Q: The target is the ribonuclease P protein component from Hyphomicrobiales.

Target sequence: MPGAGKPSGPQPGRLLKRAEFLAVRRGEKRRGRLFLVEVLDRGDDKTPRVGYTVTKKVGNAVVRNRVRRRLKEAVRTHAAHDMQPGNDYVIVGREDVLGATFDQLRVELSRRIRGSR

Starting minibinder: HGEENVELTEEEKKFLEEMEEEMKKVLKASPEEQDKILVKMFQMVRAKFKGSPSRAKAFQILEKVADGEMKDVDEFTKELEKELRAYAAQQ

Co-folded model of the target and the binder:
């Protein structure tokens, strides 16, 4: 089934530097069962950016990298179009991500990025 | 004239003084302590530069501090003052 992983519109930039994650840390927090989304309004109108962290409780480095990859894919294919200009988002993967289906990740990420219930 | 020479308000002076002190602390702190100080500095910028492109520019100054690209306290204060004046002019 080609296109299952197709992007859904414009893609966010990436947060990669420690300082960028530090800046978002005190932003708005949108808690969910599978993850926490931290949101920061930069004040400009530039492309949204997204970063990913996974808590050590989730597992070893191999497991955490798999979780990170699944979250990135869910953003790339679905939640990206929910992201607003001028905002930075950090998705903090939690233990329950390991048991979640991709559809569960996709729906819940979109809800947390939009700020809806 | 006086546009570039407009005197800062007491609130603006206090903000710059507080940020300068945090900069001095971050330069001599251990790596763990640096993260805490930087988080505080980011929060101070977020609160001060509400809804403005100057907030993003001030964040970039702090990113340079965090990355070790900005190590001169006087340079830091001067750059931050520039963005604060730009913000004030937009209000």
């Amino acid at each position: 089934m080609p296109g299952a992983g197709k992007p859904s519109g414009p893609q966010p930039g990436r947060l990669l530097k420690r300082a960028e994650f530090l800046a978002v840390r005190r932003g708005e927090k949108r808690r969910g069962r599978l993850f926490l989304v931290e949101v920061l309004d930069r004040g400009d109108d530039k492309t949204p950016r997204v970063g990913y962290t996974v808590t050590k409780k989730v597992g070893n480095a191999v497991v955490r990298n798999r979780v990170r990859r699944r979250l990135k894919e869910a953003v790339r294919t679905h939640a990206a179009h929910d992201m607003q200009p001028g905002n930075d988002y950090v998705i903090v993967g939690r233990e329950d991500v390991l048991g979640a289906t991709f559809d569960q990740l996709r729906v819940e990420l979109s809800r947390r990025i939009r700020g809806s219930r | 004239h006086g546009e570039e020479n407009v005197e800062l308000t007491e609130e603006e002076k206090k903000f710059l003084e507080e940020m300068e002190e945090e900069m001095k602390k971050v330069l001599k702190a251990s790596p763990e302590e640096q993260d805490k100080i930087l988080v505080k500095m980011f929060q101070m910028v977020r609160a001060k530069f509400k809804g403005s492109p100057s907030r993003a520019k001030a964040f970039q100054i702090l990113e340079k501090v965090a990355d070790g690209e900005m190590k001169d306290v006087d340079e830091f204060t001067k750059e931050l003052e520039k963005e604060l004046r730009a913000y004030a002019a937009q209000q």

A: All structures and binding effects here are computed rather than measured.

Q: Is the effect of the binder mutation A56->Y on affinity positive, negative, or null?

A: Strongly negative, by prediction. In the binder's third helix, A56 lies against target R42 and D44 and shares a backbone hydrogen bond with R42. Tyrosine may be too bulky for that close approach, but the variant has no reliable modelled placement to confirm this.

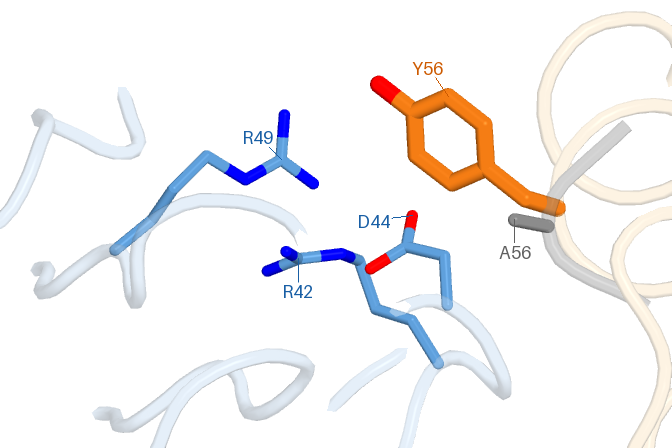
A56->Y near target R42, D44 and R49, with the old side chain gray, the new one orange and target residues blue. Throughout, dashed lines are the polar contacts of just the one model drawn; the description keeps to bonds found in a majority of the models.

Q: Might the D67->E variant be expected to bind the target more poorly?

A: No; it should bind better, and it becomes the parent sequence for the next step. In helix 3, D67 forms a salt bridge with target K17, whereas the longer glutamate only grazes target K17, R18 and A19. These contacts don't explain the gain.

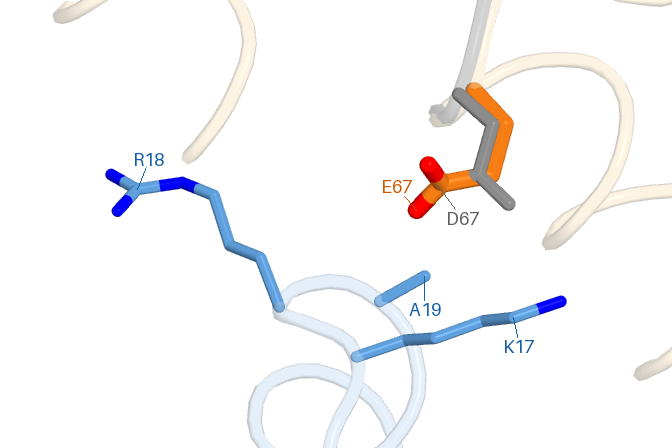
D67->E beside target K17, R18 and A19.

Q: Does L38->V disrupt the binder's association with the target?

A: Yes, association is predicted to weaken. L38, in helix 2, rests against target L22, which the shorter valine hardly reaches. Binder E67 gains packing and a hydrogen bond to the backbone of target A19, but this apparently cannot replace the lost hydrophobic contact.

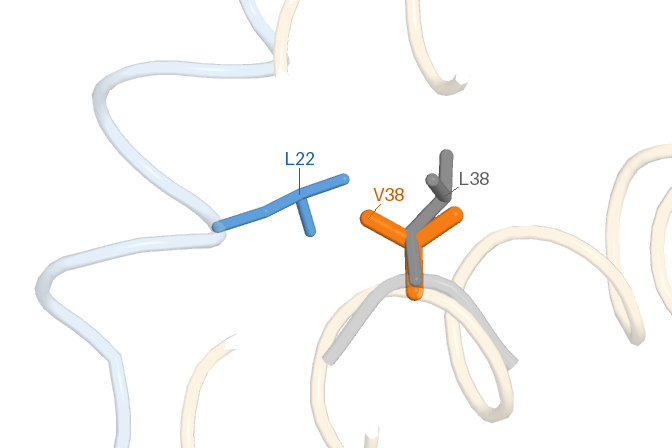
L38->V beside target L22.

Q: I'm tempted to drop L38->W from the panel. Would that mean missing a better binder?

A: No, drop it; predicted binding declines. Tryptophan meets target L22 as leucine does, so contact alone isn't enough. With valine also losing, the position seems to prefer leucine's size and shape.

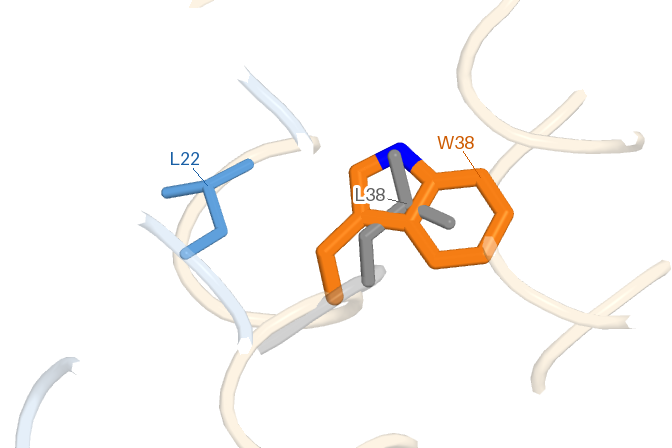
L38->W next to target L22.

Q: Would E63->I hurt how this binder sticks to the target?

A: No, it should help, actually, and it joins the parent sequence. Both side chains reach from helix 3 to target A19, but glutamate also puts a negative charge near target E20. Isoleucine probably relieves that repulsion, outweighing the loss of a hydrogen bond between binder R46 and the backbone of target R26.

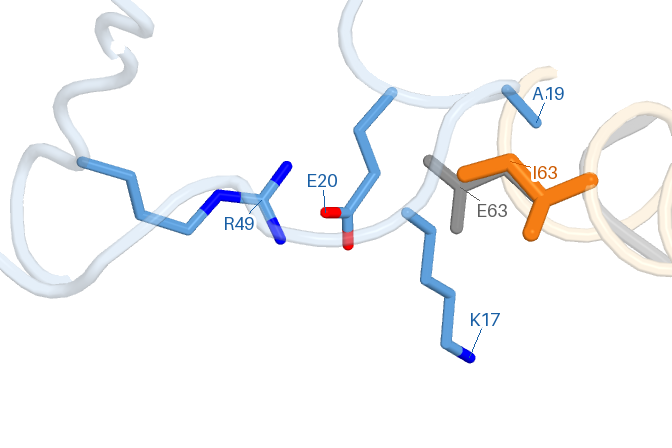
E63->I with target K17, A19 and E20.

Q: Is the effect of D35->L on affinity positive, negative, or null?

A: Negative, and the predicted loss is large. D35, in helix 2, makes a salt bridge with target R18 and touches target L22. Leucine cannot pair with that charge, a plausible cause, though the variant's position on the target is too uncertain to read.

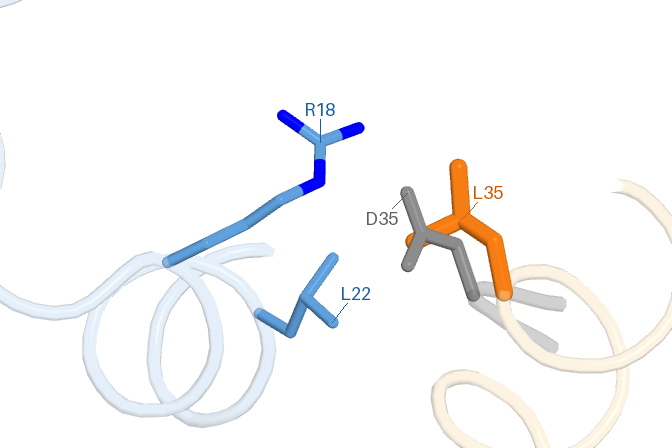
D35->L near target R18 and L22.

Q: Might the F59->W variant be expected to bind more poorly?

A: Yes, much poorer binding is expected. In the parent sequence, F59 of helix 3 sits against target L40. Tryptophan keeps that contact and adds target A23 and R42, so the contacts don't account for the loss. The larger ring may simply fit badly.

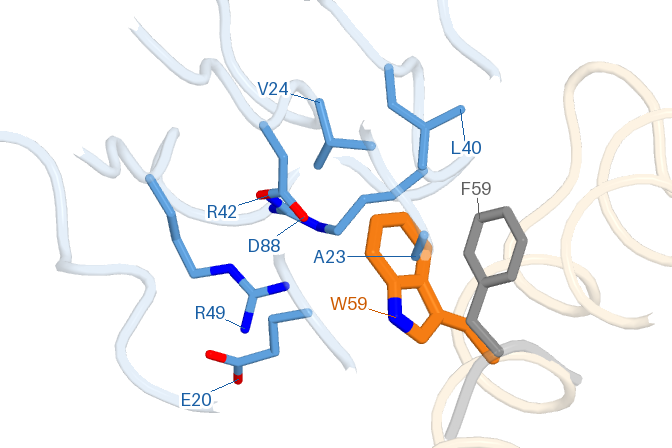
F59->W among target A23, L40 and R42.

Q: Does V39->D disrupt association with the target?

A: Yes, severely, according to the prediction. V39, in helix 2, nestles against target L22 and R26, and the aspartate variant yields no dependable bound structure. A charge beside hydrophobic L22 may be costly, even with the positive R26 nearby.

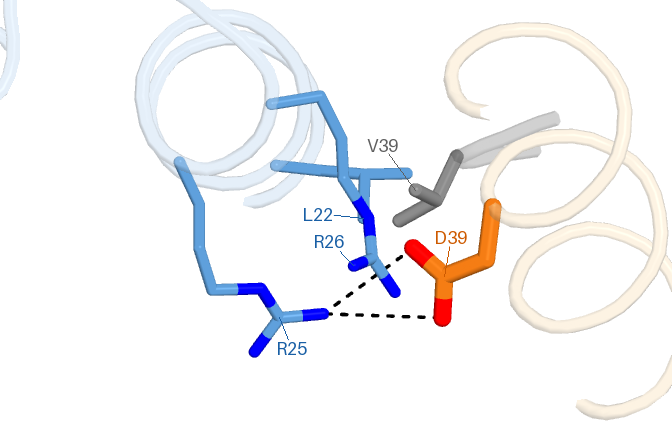
V39->D with target L22, R25 and R26.

Q: If I drop A56->R from the panel, would I miss a better binder?

A: No; computed binding falls sharply. Alanine's close fit with target R42 and D44 gives way to a complex that cannot be placed reliably. Arginine could in principle pair with D44, but its bulk, or its charge near R42, may interfere.

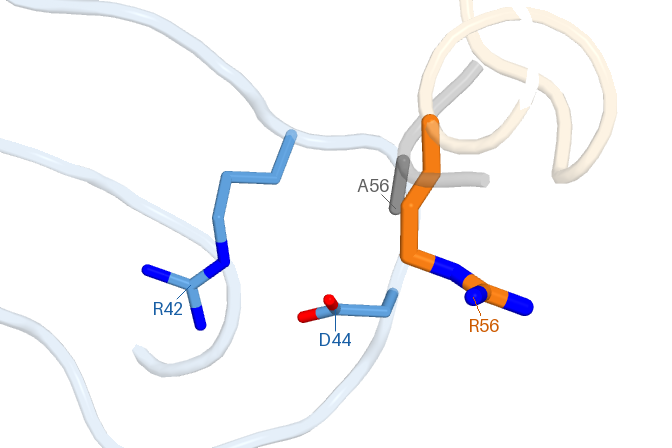
A56->R beside target R42 and D44.

Q: Would R46->L hurt how the binder sticks?

A: No, it's predicted to help, and the parent sequence takes it on. R46, in helix 2, contacts target L40, while leucine reaches both L40 and target R26. A nonpolar side chain probably suits L40 and avoids a like charge near R26. Binder I63 also gains contact with target E20, and binder E67 with target K17.

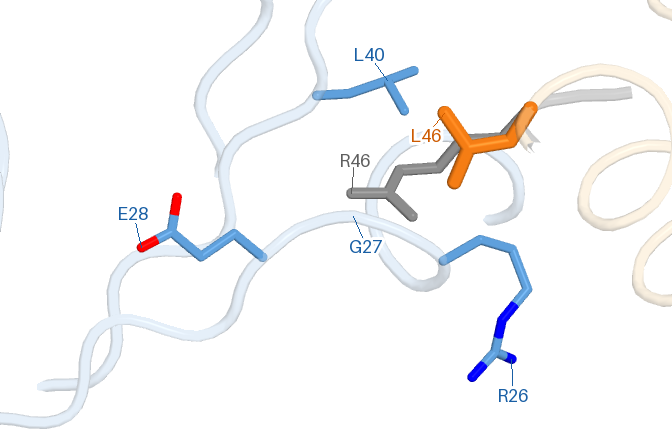
R46->L near target R26 and L40.

Q: Is the effect of Q43->D on affinity positive, negative, or null?

A: Positive, by prediction, so it is carried forward. Q43, in helix 2, only brushes target R26, whereas aspartate forms a salt bridge with it. That pairing seems to outweigh two lost contacts, binder F42 with target A19 and binder F59 with target R42.

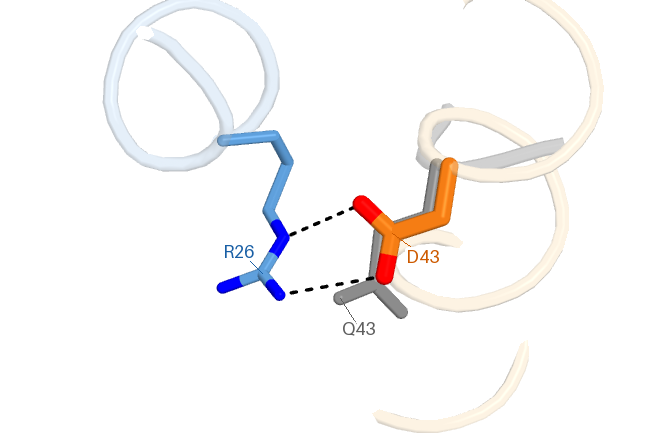
Q43->D beside target R26.

Q: Might the S52->I variant be expected to bind more poorly?

A: Yes, poorer binding is expected. S52 lies in a binder loop that skims target R42, G43 and D44, and isoleucine skims only the first two. It may be adding hydrophobic bulk where there is little to bury it against.

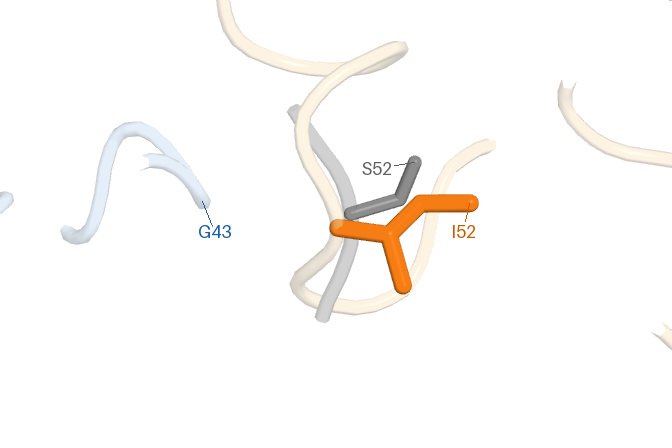
S52->I near target G43.

Q: Does S52->H disrupt association?

A: No, predicted association is about the same, and serine stays. Histidine makes only glancing contact with target R42 and G43 and loses serine's faint touch on target D44. Being more polar than isoleucine, it may be easier to accommodate at this edge.

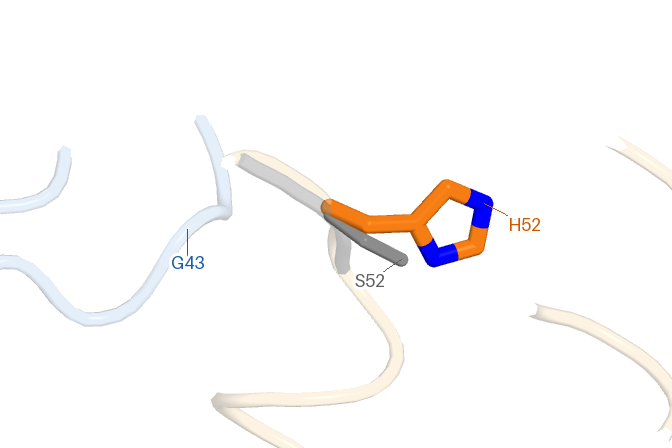
S52->H near target G43.

Q: I'm tempted to drop V39->G. Would that mean missing a better binder?

A: No, it should bind about the same. Glycine gives up valine's contact with target L22 and scarcely reaches target R26, and binder L38 loses L22 too. Binder F42 now leans on R26, which may compensate.

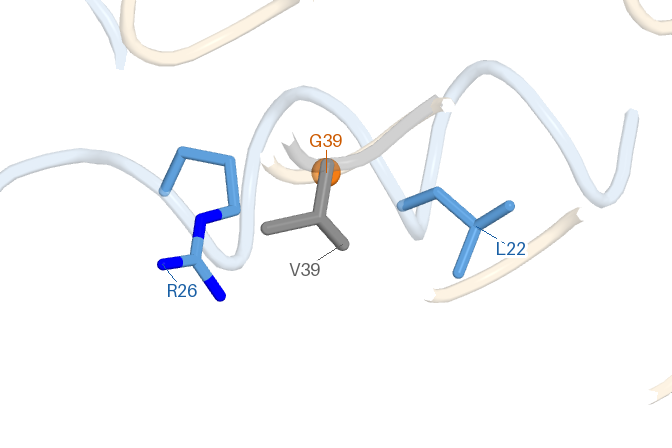
V39->G with target L22 and R26.

Q: Would V39->L hurt how the binder sticks?

A: No, no real effect is predicted. Leucine covers target L22 and R26 just as valine does, and binder D43 gains packing against R26. The extra carbon appears to be tolerated without adding much.

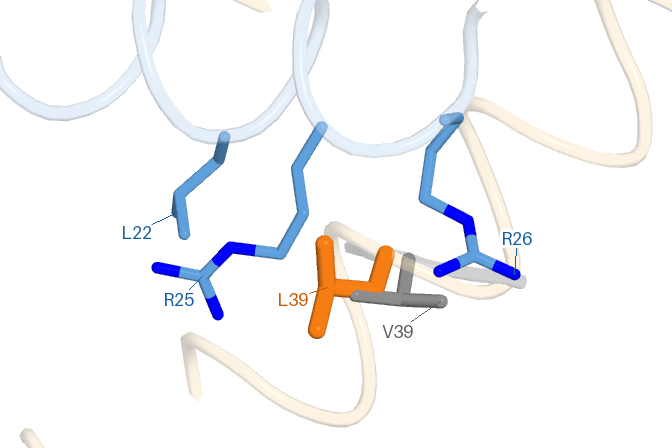
V39->L among target L22, R25 and R26.

Q: Is the effect of V39->N on affinity positive, negative, or null?

A: Essentially null in the prediction, so valine stays. Asparagine keeps target R26 but loses target L22, while binder F42 picks up R26. Since asparagine resembles aspartate in size, charge may explain the earlier loss with V39->D, although that step has a different parent sequence.

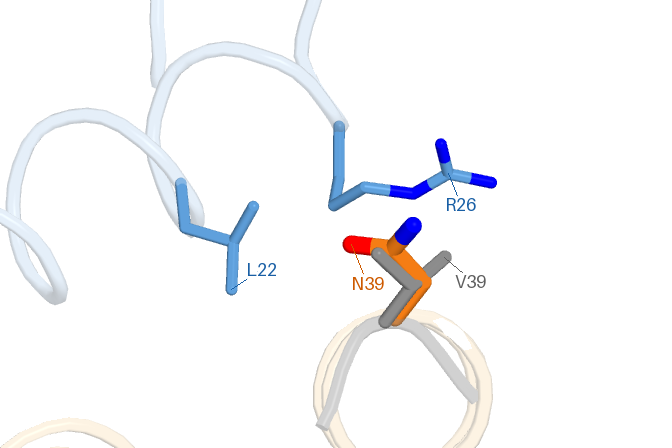
V39->N beside target L22 and R26.

Q: Might the R55->F variant be expected to bind more poorly?

A: Yes, far poorer binding is expected. R55, in helix 3, donates a hydrogen bond to the backbone of target D41 and lies along target R42. Phenylalanine keeps only the R42 contact. Binder F42, L46 and A56 also lose their packing against target L22, L40 and R42, respectively, though binder F59 gains target A23. The hydrogen bond may help seat the whole binder.

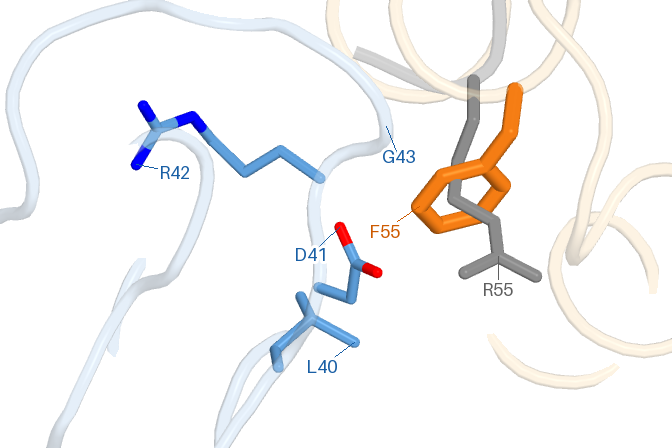
R55->F with target L40, D41, R42 and G43.

Q: Does A56->Y disrupt association when made in the current parent sequence?

A: Yes, predicted association weakens, though less drastically than before. Tyrosine retains the backbone hydrogen bond and packing with target R42, and trades contact with target D44 for a hydrogen bond to target R49. Binder L46 loses target L40, suggesting that the ring is accommodated at a cost elsewhere.

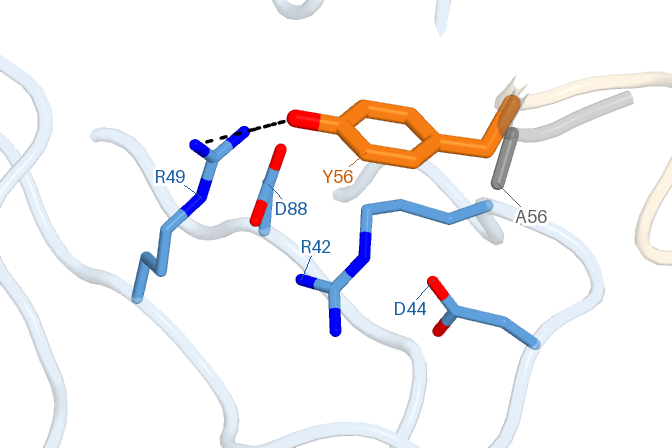
A56->Y among target R42, D44, R49 and D88.

Q: Would dropping I63->V from the panel mean missing a better binder?

A: No, binding is expected to be similar, and isoleucine stays. I63 touches target A19 and E20, while valine touches only A19. Both are uncharged, which fits the idea that avoiding repulsion from E20 matters more than touching it.

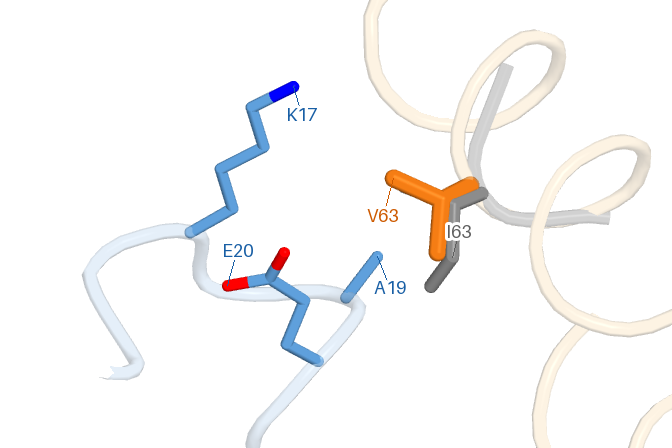
I63->V near target K17, A19 and E20.

Q: Which design comes out best overall?

A: The one carrying D67->E, E63->I, R46->L and Q43->D. It is predicted to bind far better than the starting design, and its interface is modelled with confidence.

Final sequence: HGEENVELTEEEKKFLEEMEEEMKKVLKASPEEQDKILVKMFDMVLAKFKGSPSRAKAFQILIKVAEGEMKDVDEFTKELEKELRAYAAQQ

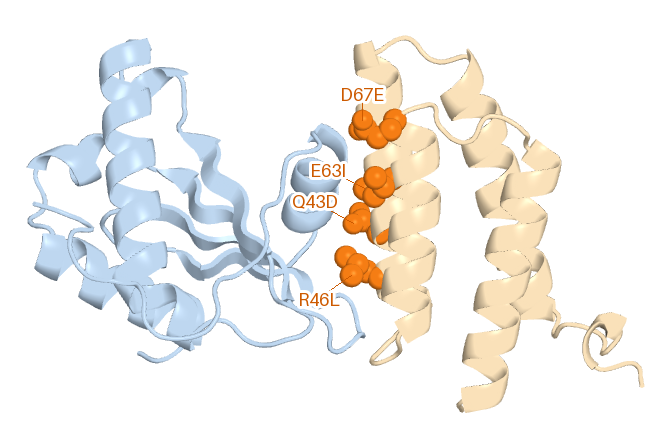
The final complex, with the target pale blue, the binder pale orange and the side chains that differ from the start as orange spheres.

Q: What does this target want from a binder?

A: The predictions favor a hydrophobic center on binder helices 2 and 3, bordered by well-matched polar contacts. Binder L38 and F42 cover target L22, and binder L46 and F59 cover target L40. Shape appears to matter, with leucine preferred to valine or tryptophan at 38 and phenylalanine to tryptophan at 59. An uncharged isoleucine or valine at 63 suits target A19 and E20.

Around that center, they favor aspartates at binder positions 35 and 43 to pair with target R18 and R26, and glutamate at 67 beside target K17. Arginine at 55 and a small alanine at 56 provide hydrogen bonds to the target backbone at D41 and R42.

Binder position 39 accepts varied uncharged residues, and neither mutation at 52 offers a gain. The predictions argue against aspartate at 39, isoleucine at 52, bulk at 56, a negative charge facing target E20, and hydrophobic replacements for binder D35 or R55.